# Tuning a nanobody against a DUF1937 protein

The target is a DUF1937 domain-containing protein from the Parcubacteria group.

Target sequence: MKKCPYWTRARRLSLSRAASFAEVGMIAQSVLHSFPKHEHGSIIQVCGPISTGGFNSVKLNFLVFADAVRLLRERGDHVFDQTPLEEGVSRIWEEWKSDPENSGYCWPILDEIYLPLFESKLIGTLFFLPGWENSTGTCWERARGLALKLRIEPYPEDLYRTIIESHGLIHP

Starting nanobody, numbered sequentially along the chain: QVQLVESGGGLVQPRGSLRLSCAASGFTFSDALMSWYRQAPGKEREMVSTIQPVNGYTNYSDSVKGRFTISRDNAKNTVYLHMNSLKPEDTAVYYCNAEGVTSDPWGQGTQVTVSS

Predicted structure:
């Protein structure tokens, strides 16, 4: 099984110390730009529920999401693995929501982390997990991907079925 | 051989301005995500700003947003950091980097010192 070589120890350490969504976003950009140049424009990102929607469990949504990334990489696809961001995002999100002026969906996650990644044009395809329609963040990703003319695809059904069966789940 | 040479640092009074330059060679500059980092004595190195190669999309850490401006000149293979409204906490050695091109090479950097 091929590990993601671009999430180096140094980048993971920087991520553990990041104090803002902008800092997380800059680290993620650094990772994405480390892909070989011949892969630029054809990198895949998986989009799917984590904090809202899906199986209505952040933990379960993340497990399914992480497996989705893993299976594509094992197949040989050039996938941006965003799962290492989750700890940093969650930590900063807890600080963000502790401010009483902050309510509702945390839009800075999308604006400061994911928008710059989409704008880079290094990602060429977004694979959408089933259940994306009931996730606020994933709906935003789909709308933005369409506006930037990224290729929008459903996540491969056979791989998804393997994932949900391995966790004893049924389609959301 | 990949080279990144920072310059433009110096001693400046609070609320002053400086412009840092980073001259690059040995790689295709126009394709690279360029970034600035800084490291103060006794502190960990931190990312300050990035500029994407194609669209020129810029990002800043919260500590410098609104005061610093990153820019690039692909014809000169140079990235700049224009620093305004400098504060003593901006005192650090500043380094540039070409993300995904250079893995460990922190050059000498350029010292910025903001004094009273």
């Amino acid at each position: 099984m091929k590990k993601c070589p671009y999430w180096t120890r140094a980048r993971r350490l920087s991520l553990s110390r990041a104090a803002s969504f902008a800092e997380v976003g800059m680290i993620a950009q650094s990772v994405l730009h480390s892909f070989p140049k011949h892969e630029h424009g054809s990198i895949i990102q998986v989009c799917g529920p984590i904090s809202t929607g899906g199986f209505n469990s952040v933990k379960l949504n993340f497990l399914v999401f992480a497996d989705a990334v893993r299976l594509l990489r094992e197949r040989g696809d050039h996938v941006f693995d965003q799962t290492p961001l989750e700890e940093g995002v969650s930590r900063i999100w807890e600080e963000w929501k502790s401010d009483p002026e902050n309510s509702g969906y945390c839009w800075p996650i999308l604006d400061e982390i994911y928008l710059p990644l989409f704008e880079s044009k290094l990602i060429g395809t977004l694979f959408f997990l089933p259940g994306w329609e009931n996730s606020t963040g994933t709906c935003w990703e789909r709308a933005r991907g369409l506006a930037l003319k990224l290729r929008i695809e459903p996540y491969p059904e056979d791989l998804y079925r393997t994932i949900i069966e391995s966790h004893g789940l049924i389609h959301p | 051989q990949v080279q990144l040479v920072e310059s433009g640092g110096g001693l400046v009074q609070p609320r002053g301005s400086l412009r840092l330059s980073c001259a690059a060679s040995g790689f295709t500059f126009s394709d690279a995500l360029m970034s600035w980092y800084r490291q103060a004595p006794g502190k960990e190195r931190e990312m300050v700003s990035t500029i994407q190669p194609v669209n020129g999309y810029t990002n800043y850490s919260d500590s410098v947003k609104g005061r610093f401006t990153i820019s690039r000149d692909n014809a000169k293979n140079t990235v700049y950091l224009h620093m305004n409204s400098l504060k003593p906490e901006d005192t650090a050695v500043y380094y540039c980097n070409a993300e995904g091109v250079t893995s460990d090479p922190w050059g000498q950097g350029t010292q910025v010192t903001v004094s009273s």

Every structure and outcome here comes from computation, with nothing measured by experiment.

## 1. P53->L/Y57->L/N59->L

The P53->L/Y57->L/N59->L variant's predicted engagement with the target fades sharply. In the starting binder's CDR2 loop, P53 rests against target H33, Y57 against target P116 and E119, and N59 against target M26. With leucine at all three, the model cannot place the binder reliably. Lost loop rigidity or lost polar groups could be responsible, but the swaps can't be judged separately. The starting design remains the incumbent, the best so far.

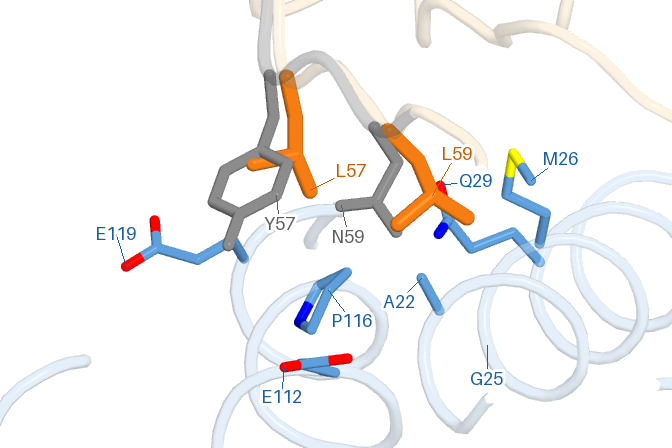
Y57->L and N59->L laid onto the earlier pose near target M26, P116 and E119, with old side chains gray, new ones orange and target residues blue. These views use one predicted model apiece and draw its polar contacts as dashes; the description keeps to bonds found in a majority of the models.

## 2. D31->E/T50->I/Y57->R

For D31->E/T50->I/Y57->R, the model expects binding to rise. In CDR1, binder E31 keeps the salt bridge that aspartate made with target K37. In CDR2, I50 touches target M26, as threonine did, and also reaches target Q29. Binder R57 preserves tyrosine's contact with target P116 while pairing its positive charge with target E119.

That new salt bridge is an appealing explanation, though the credit could lie with any of the swaps. All three go into the new incumbent.

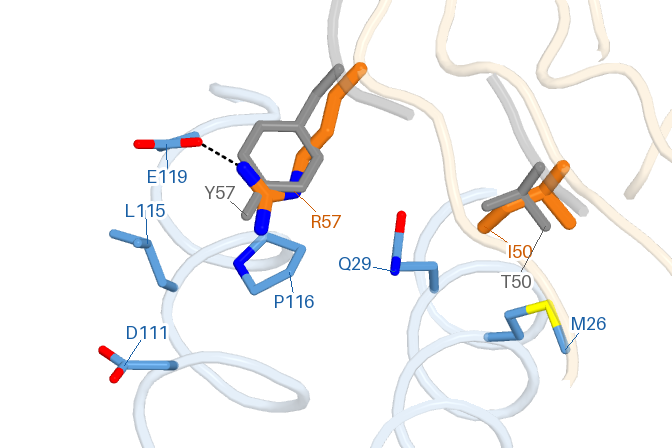
Y57->R and T50->I with target M26, Q29, P116 and E119.

## 3. N59->D

Note: N59->D is expected to weaken the complex greatly. In the incumbent, binder N59 lies against target M26 and hydrogen-bonds to target Q29 and the backbone of target A22. The aspartate variant has no dependable docked structure.

Aspartate is nearly the same shape as asparagine, but it is charged and its side chain cannot donate a hydrogen bond. The site probably wants a neutral donor, so N59 stays.

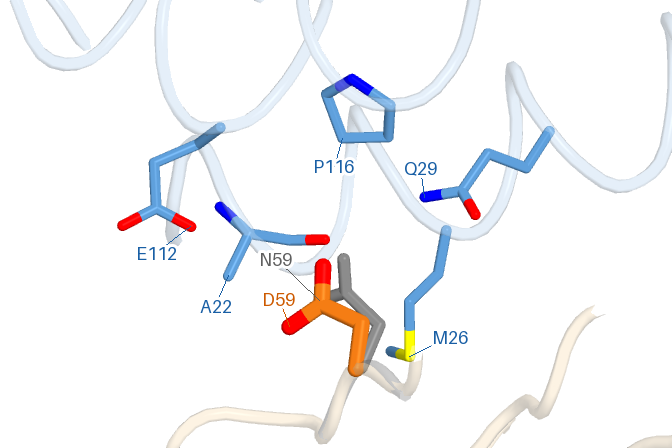
N59->D laid onto the earlier pose beside target A22, M26 and Q29.

## 4. L33->E/N59->D/E99->L

Here's my read on L33->E/N59->D/E99->L: probably a large loss in predicted affinity. The incumbent's L33, in CDR1, nestles against target Q29 and H33, while its E99, in CDR3, touches target S30 and forms a salt bridge with target R11. No trustworthy pose emerges after the swaps. Since N59->D does that by itself, we learn little about the other two, and none is kept.

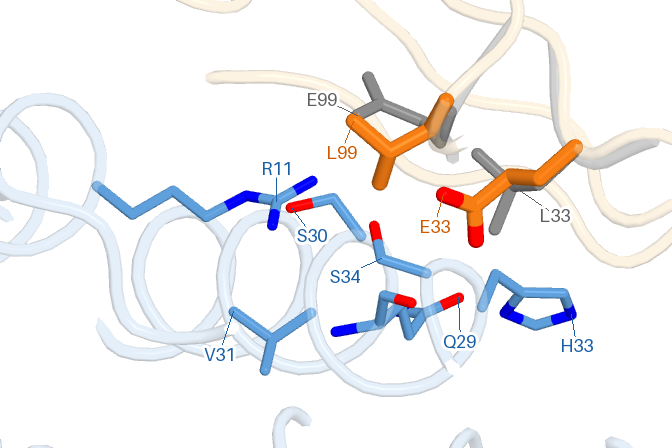
E99->L and L33->E laid onto the earlier pose near target R11, Q29, S30 and H33.

## 5. R57->K

The R57->K variant's hold on the target likely loosens in the model. Lysine keeps the binder's salt bridge to target E119 but gives up the contact with target P116. Charge therefore seems to be only part of the job: arginine's broad, flat end can also lie against a proline ring, as the original tyrosine could. The incumbent keeps R57.

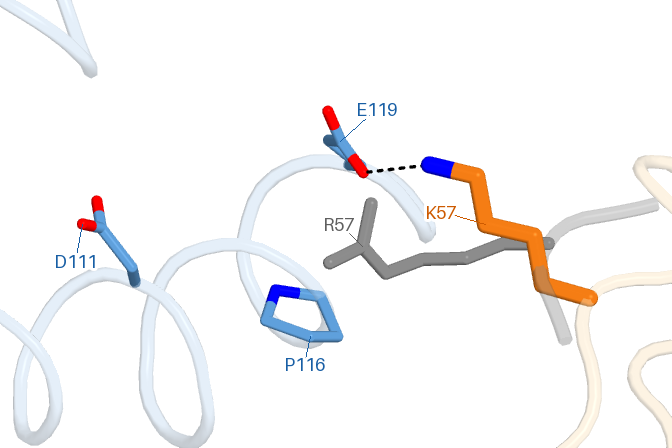
R57->K with target D111, P116 and E119.

## 6. E99->A

For E99->A, binding is predicted to rise. Binder position 99 loses its salt bridge with target R11 and its contact with target S30, and the alanine touches target H33 instead. Meanwhile, binder D104 takes over the pairing with R11, binder G100 forms a backbone-to-backbone hydrogen bond with target H33, and the framework's M47 reaches target I27.

A smaller side chain apparently lets CDR3 settle more comfortably, so a salt bridge can be worth giving up when another residue can supply it. A99 joins the incumbent.

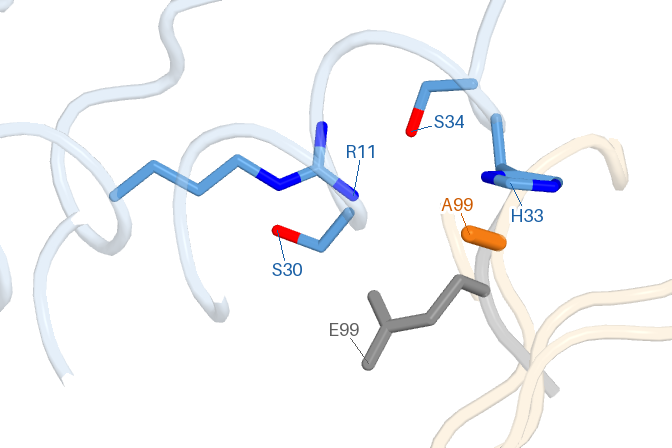
E99->A with target R11, S30, H33 and S34.

## 7. L33->F/P53->E/G100->A

Note: L33->F/P53->E/G100->A is expected to weaken the complex severely. All three binder positions meet target H33 in the incumbent, L33 and P53 by close contact and G100 through its backbone. The variant yields no convincing bound arrangement. Larger side chains all around one histidine may overcrowd it, but no single swap can be blamed, and the incumbent stands.

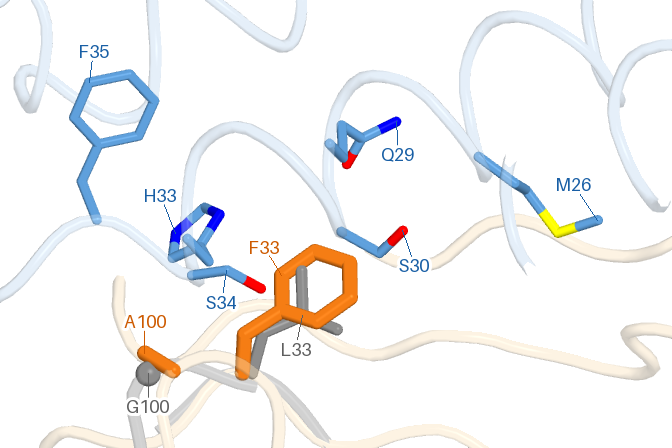
L33->F and G100->A laid onto the earlier pose near target Q29, H33 and S34.

## 8. G100->S

My read on G100->S: probably no real difference in predicted affinity. Glycine's backbone hydrogen bond with target H33 disappears, and the binder's new serine only grazes target H33 and S34. This suggests that the bond is not essential and that there is room for a small side chain here. With nothing gained, G100 stays.

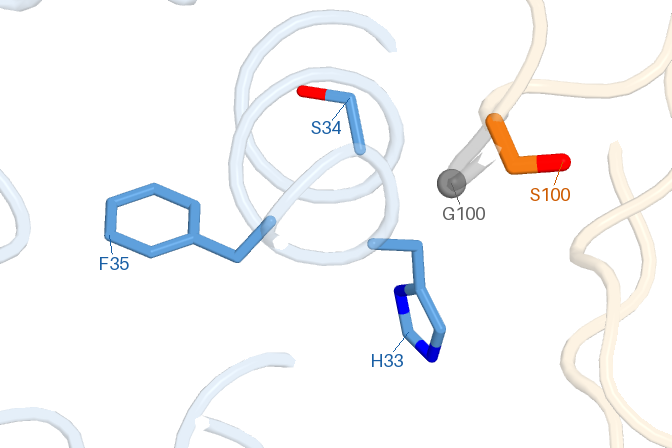
G100->S beside target H33, S34 and F35.

## 9. L33->Q/I50->F/D104->Y

The L33->Q/I50->F/D104->Y variant's computed engagement drops steeply. Binder L33 and I50 both touch target Q29 in the incumbent, and D104 pairs with target R11 while hydrogen-bonding to target S34. The swaps make the first position polar, the second bulky and the third uncharged. Any of these might explain why the model finds no reliable fit, and all are discarded.

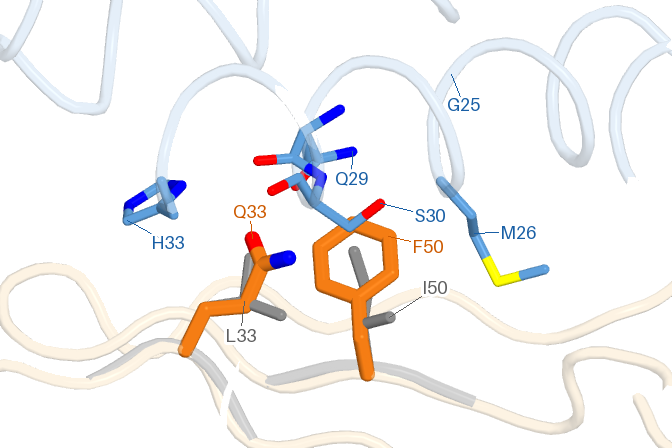
L33->Q and I50->F laid onto the earlier pose near target M26, Q29 and H33.

## 10. I50->V

For I50->V, the model expects tighter binding. Valine, one carbon smaller, still meets target M26 but no longer reaches target Q29. Binder A99 gains a contact with target S30, while binder S61 leaves target E23 and binder D62 loses its hydrogen bond to target S20.

These contacts don't clearly account for the gain. Perhaps a compact hydrophobic side chain lets the surfaces seat a little differently. V50 is carried forward.

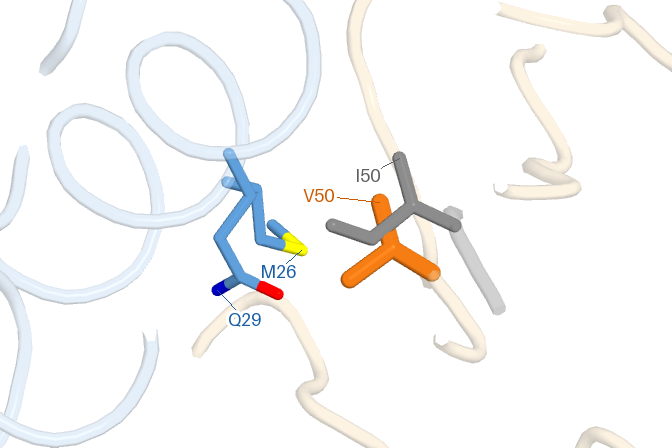
I50->V with target M26 and Q29.

## 11. N55->G

Note: N55->G is expected to leave the complex much weaker. Binder N55, in CDR2, hydrogen-bonds to the backbone of target E119, whereas glycine makes no lasting contact. Binder S61 returns to target E23, but that evidently doesn't compensate. The asparagine probably anchors this part of the loop, and glycine's flexibility may add to the cost of losing it. N55 is retained.

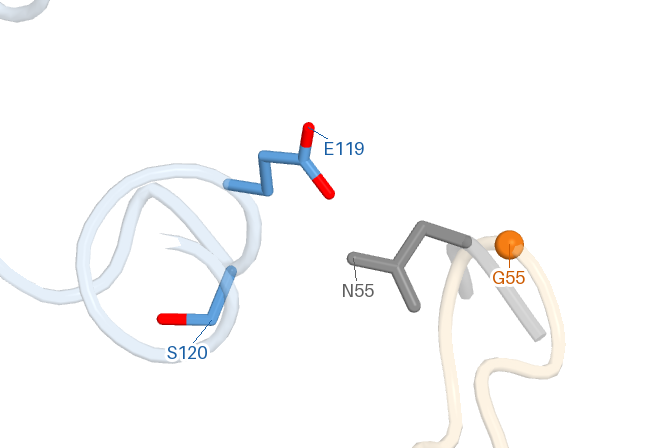
N55->G beside target E119 and S120.

## 12. Q52->T/N55->H/R57->I

Here's my read on Q52->T/N55->H/R57->I: probably a major loss in modelled affinity. The incumbent's Q52, also in CDR2, bridges two target helices, hydrogen-bonding to Q29 and the backbone of P116 while touching H33 and S120. Binder N55 and R57 both hold target E119.

Threonine has less reach, histidine has a different shape and isoleucine cannot form a salt bridge. With this whole polar network altered at once, the pose becomes uncertain and the individual effects stay unknown. The incumbent is unchanged.

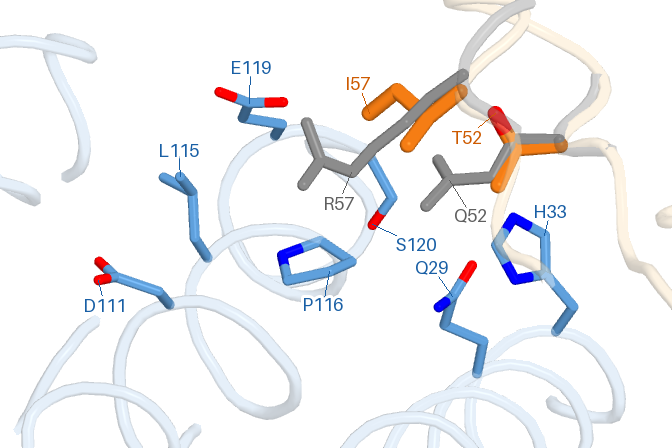
Q52->T and R57->I laid onto the earlier pose near target Q29, H33, P116 and E119.

## 13. L33->P

The L33->P variant's grip on the target is predicted to fade badly. Where the binder's leucine lay against target Q29 and H33, proline leaves the model without a credible complex. It has a shorter reach and also constrains the backbone, so either lost contact or a distorted CDR1 could be the cause. L33 stays.

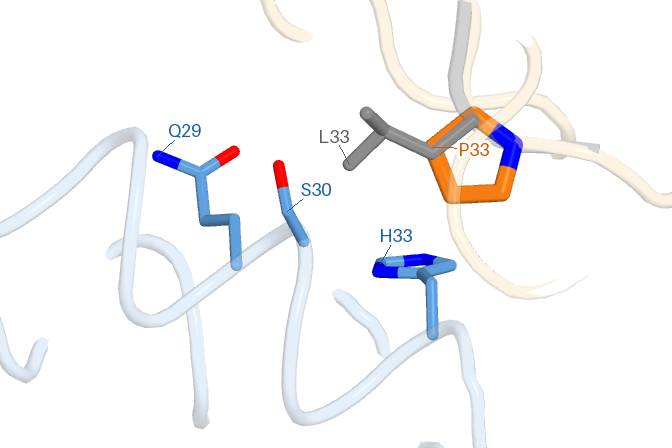
L33->P laid onto the earlier pose beside target Q29, S30 and H33.

## 14. E31->D/V50->T/Q52->N

For E31->D/V50->T/Q52->N, the model expects binding to fall a long way. The swaps shorten the binder's link to target K37, put a hydroxyl beside target M26 and shorten the bridge between target Q29 and P116. The resulting pose is unreliable.

D31 and T50 were both present in the starting design, which did dock, so suspicion falls on Q52->N, although it isn't tested alone. None of these swaps is kept.

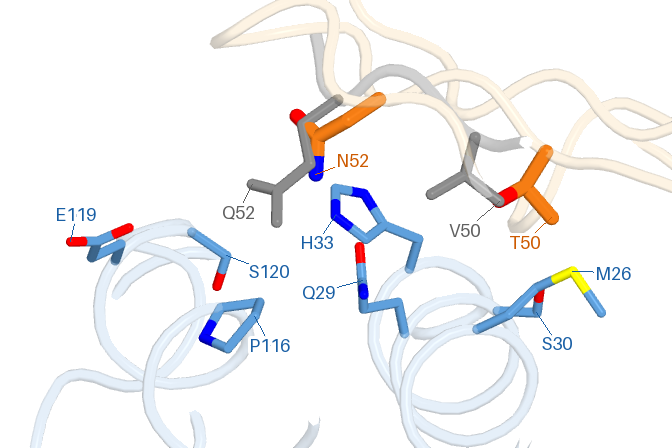
Q52->N and V50->T with target M26, Q29, H33 and P116.

## 15. D104->K

Note: D104->K is expected to weaken the complex substantially. The binder's aspartate forms a salt bridge with target R11, and lysine reverses its charge. The nanobody adopts a different pose, in which K104 merely brushes target N134. Trading attraction to R11 for repulsion plausibly disfavors the earlier arrangement, so the incumbent keeps D104.

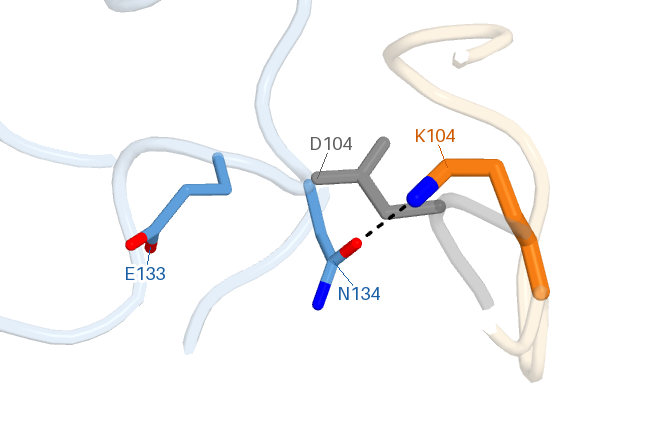
D104->K near target E133 and N134, with the old binder laid onto the new pose.

## 16. L33->S

My read on L33->S: probably a steep loss in predicted affinity. Serine is small and polar, a poor stand-in for the binder leucine that covers target Q29 and H33, and the model again fails to settle on a pose. It imposes none of proline's backbone restrictions, so the two results together suggest that leucine's hydrophobic bulk itself matters. L33 remains.

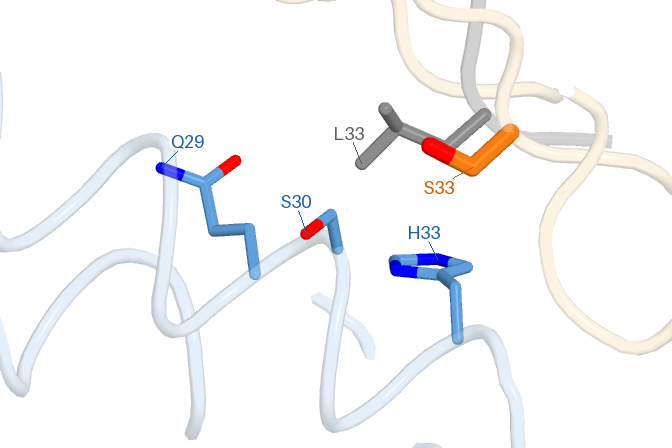
L33->S with target Q29, S30 and H33.

## 17. P53->S

The P53->S variant's modelled engagement likely falls off heavily. The binder's proline ring sits against target H33, while serine hardly makes contact with it. Proline probably supplies both a nonpolar surface for the histidine and a stiff backbone that positions neighboring Q52 and N55. The incumbent keeps P53.

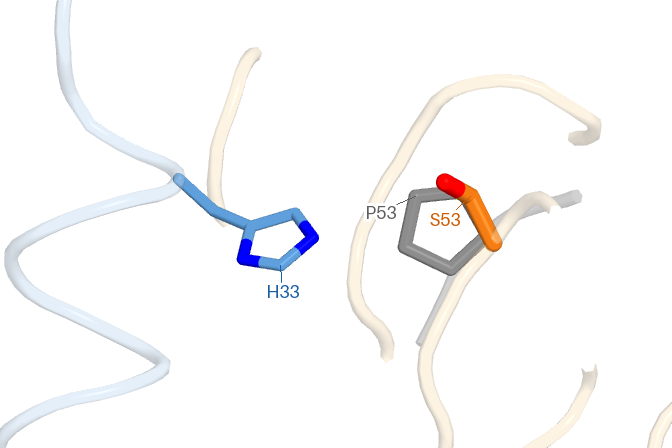
P53->S beside target H33.

## What this target wants from a binder

The best design overall is variant 10, which differs from the start by D31->E/V50 in place of T50/Y57->R/E99->A. It is predicted to bind far better than the starting nanobody, and its interface is modelled with confidence.

Final sequence: QVQLVESGGGLVQPRGSLRLSCAASGFTFSEALMSWYRQAPGKEREMVSVIQPVNGRTNYSDSVKGRFTISRDNAKNTVYLHMNSLKPEDTAVYYCNAAGVTSDPWGQGTQVTVSS

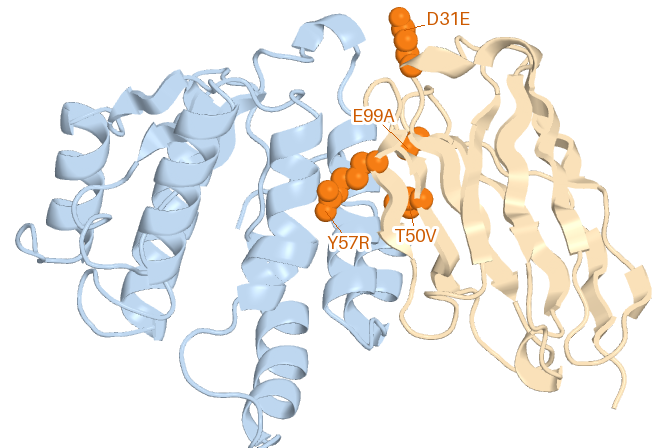
The final complex, with the target pale blue, the binder pale orange and side chains that differ from the start as orange spheres.

The predictions favor modestly sized nonpolar side chains along the target helix that carries M26, Q29, S30 and H33. Binder L33 and P53 cover target H33, and every replacement tested alone at either position is very costly. Binder M47 and V50 meet target M26, with valine preferred over isoleucine, and a small alanine at binder position 99 does better than glutamate. Binder position 100 tolerates glycine or serine.

They also favor neutral amides for the hydrogen bonds of CDR2: binder N55 to the backbone of target E119, N59 to target Q29, and Q52 spanning target Q29 and P116. The evidence is direct for the two asparagines, while Q52 was only changed alongside other residues.

Around this core, the model favors complementary charges. Binder R57 pairs with target E119 while touching P116, and binder D104 pairs with target R11. Binder E31 and the framework's E44 pair with target K37 and R17 respectively, though neither was probed on its own.

The predictions argue against a negative charge at binder position 59, a positive one at 104, lysine in place of R57, and stripping back the side chains at 33, 53 or 55.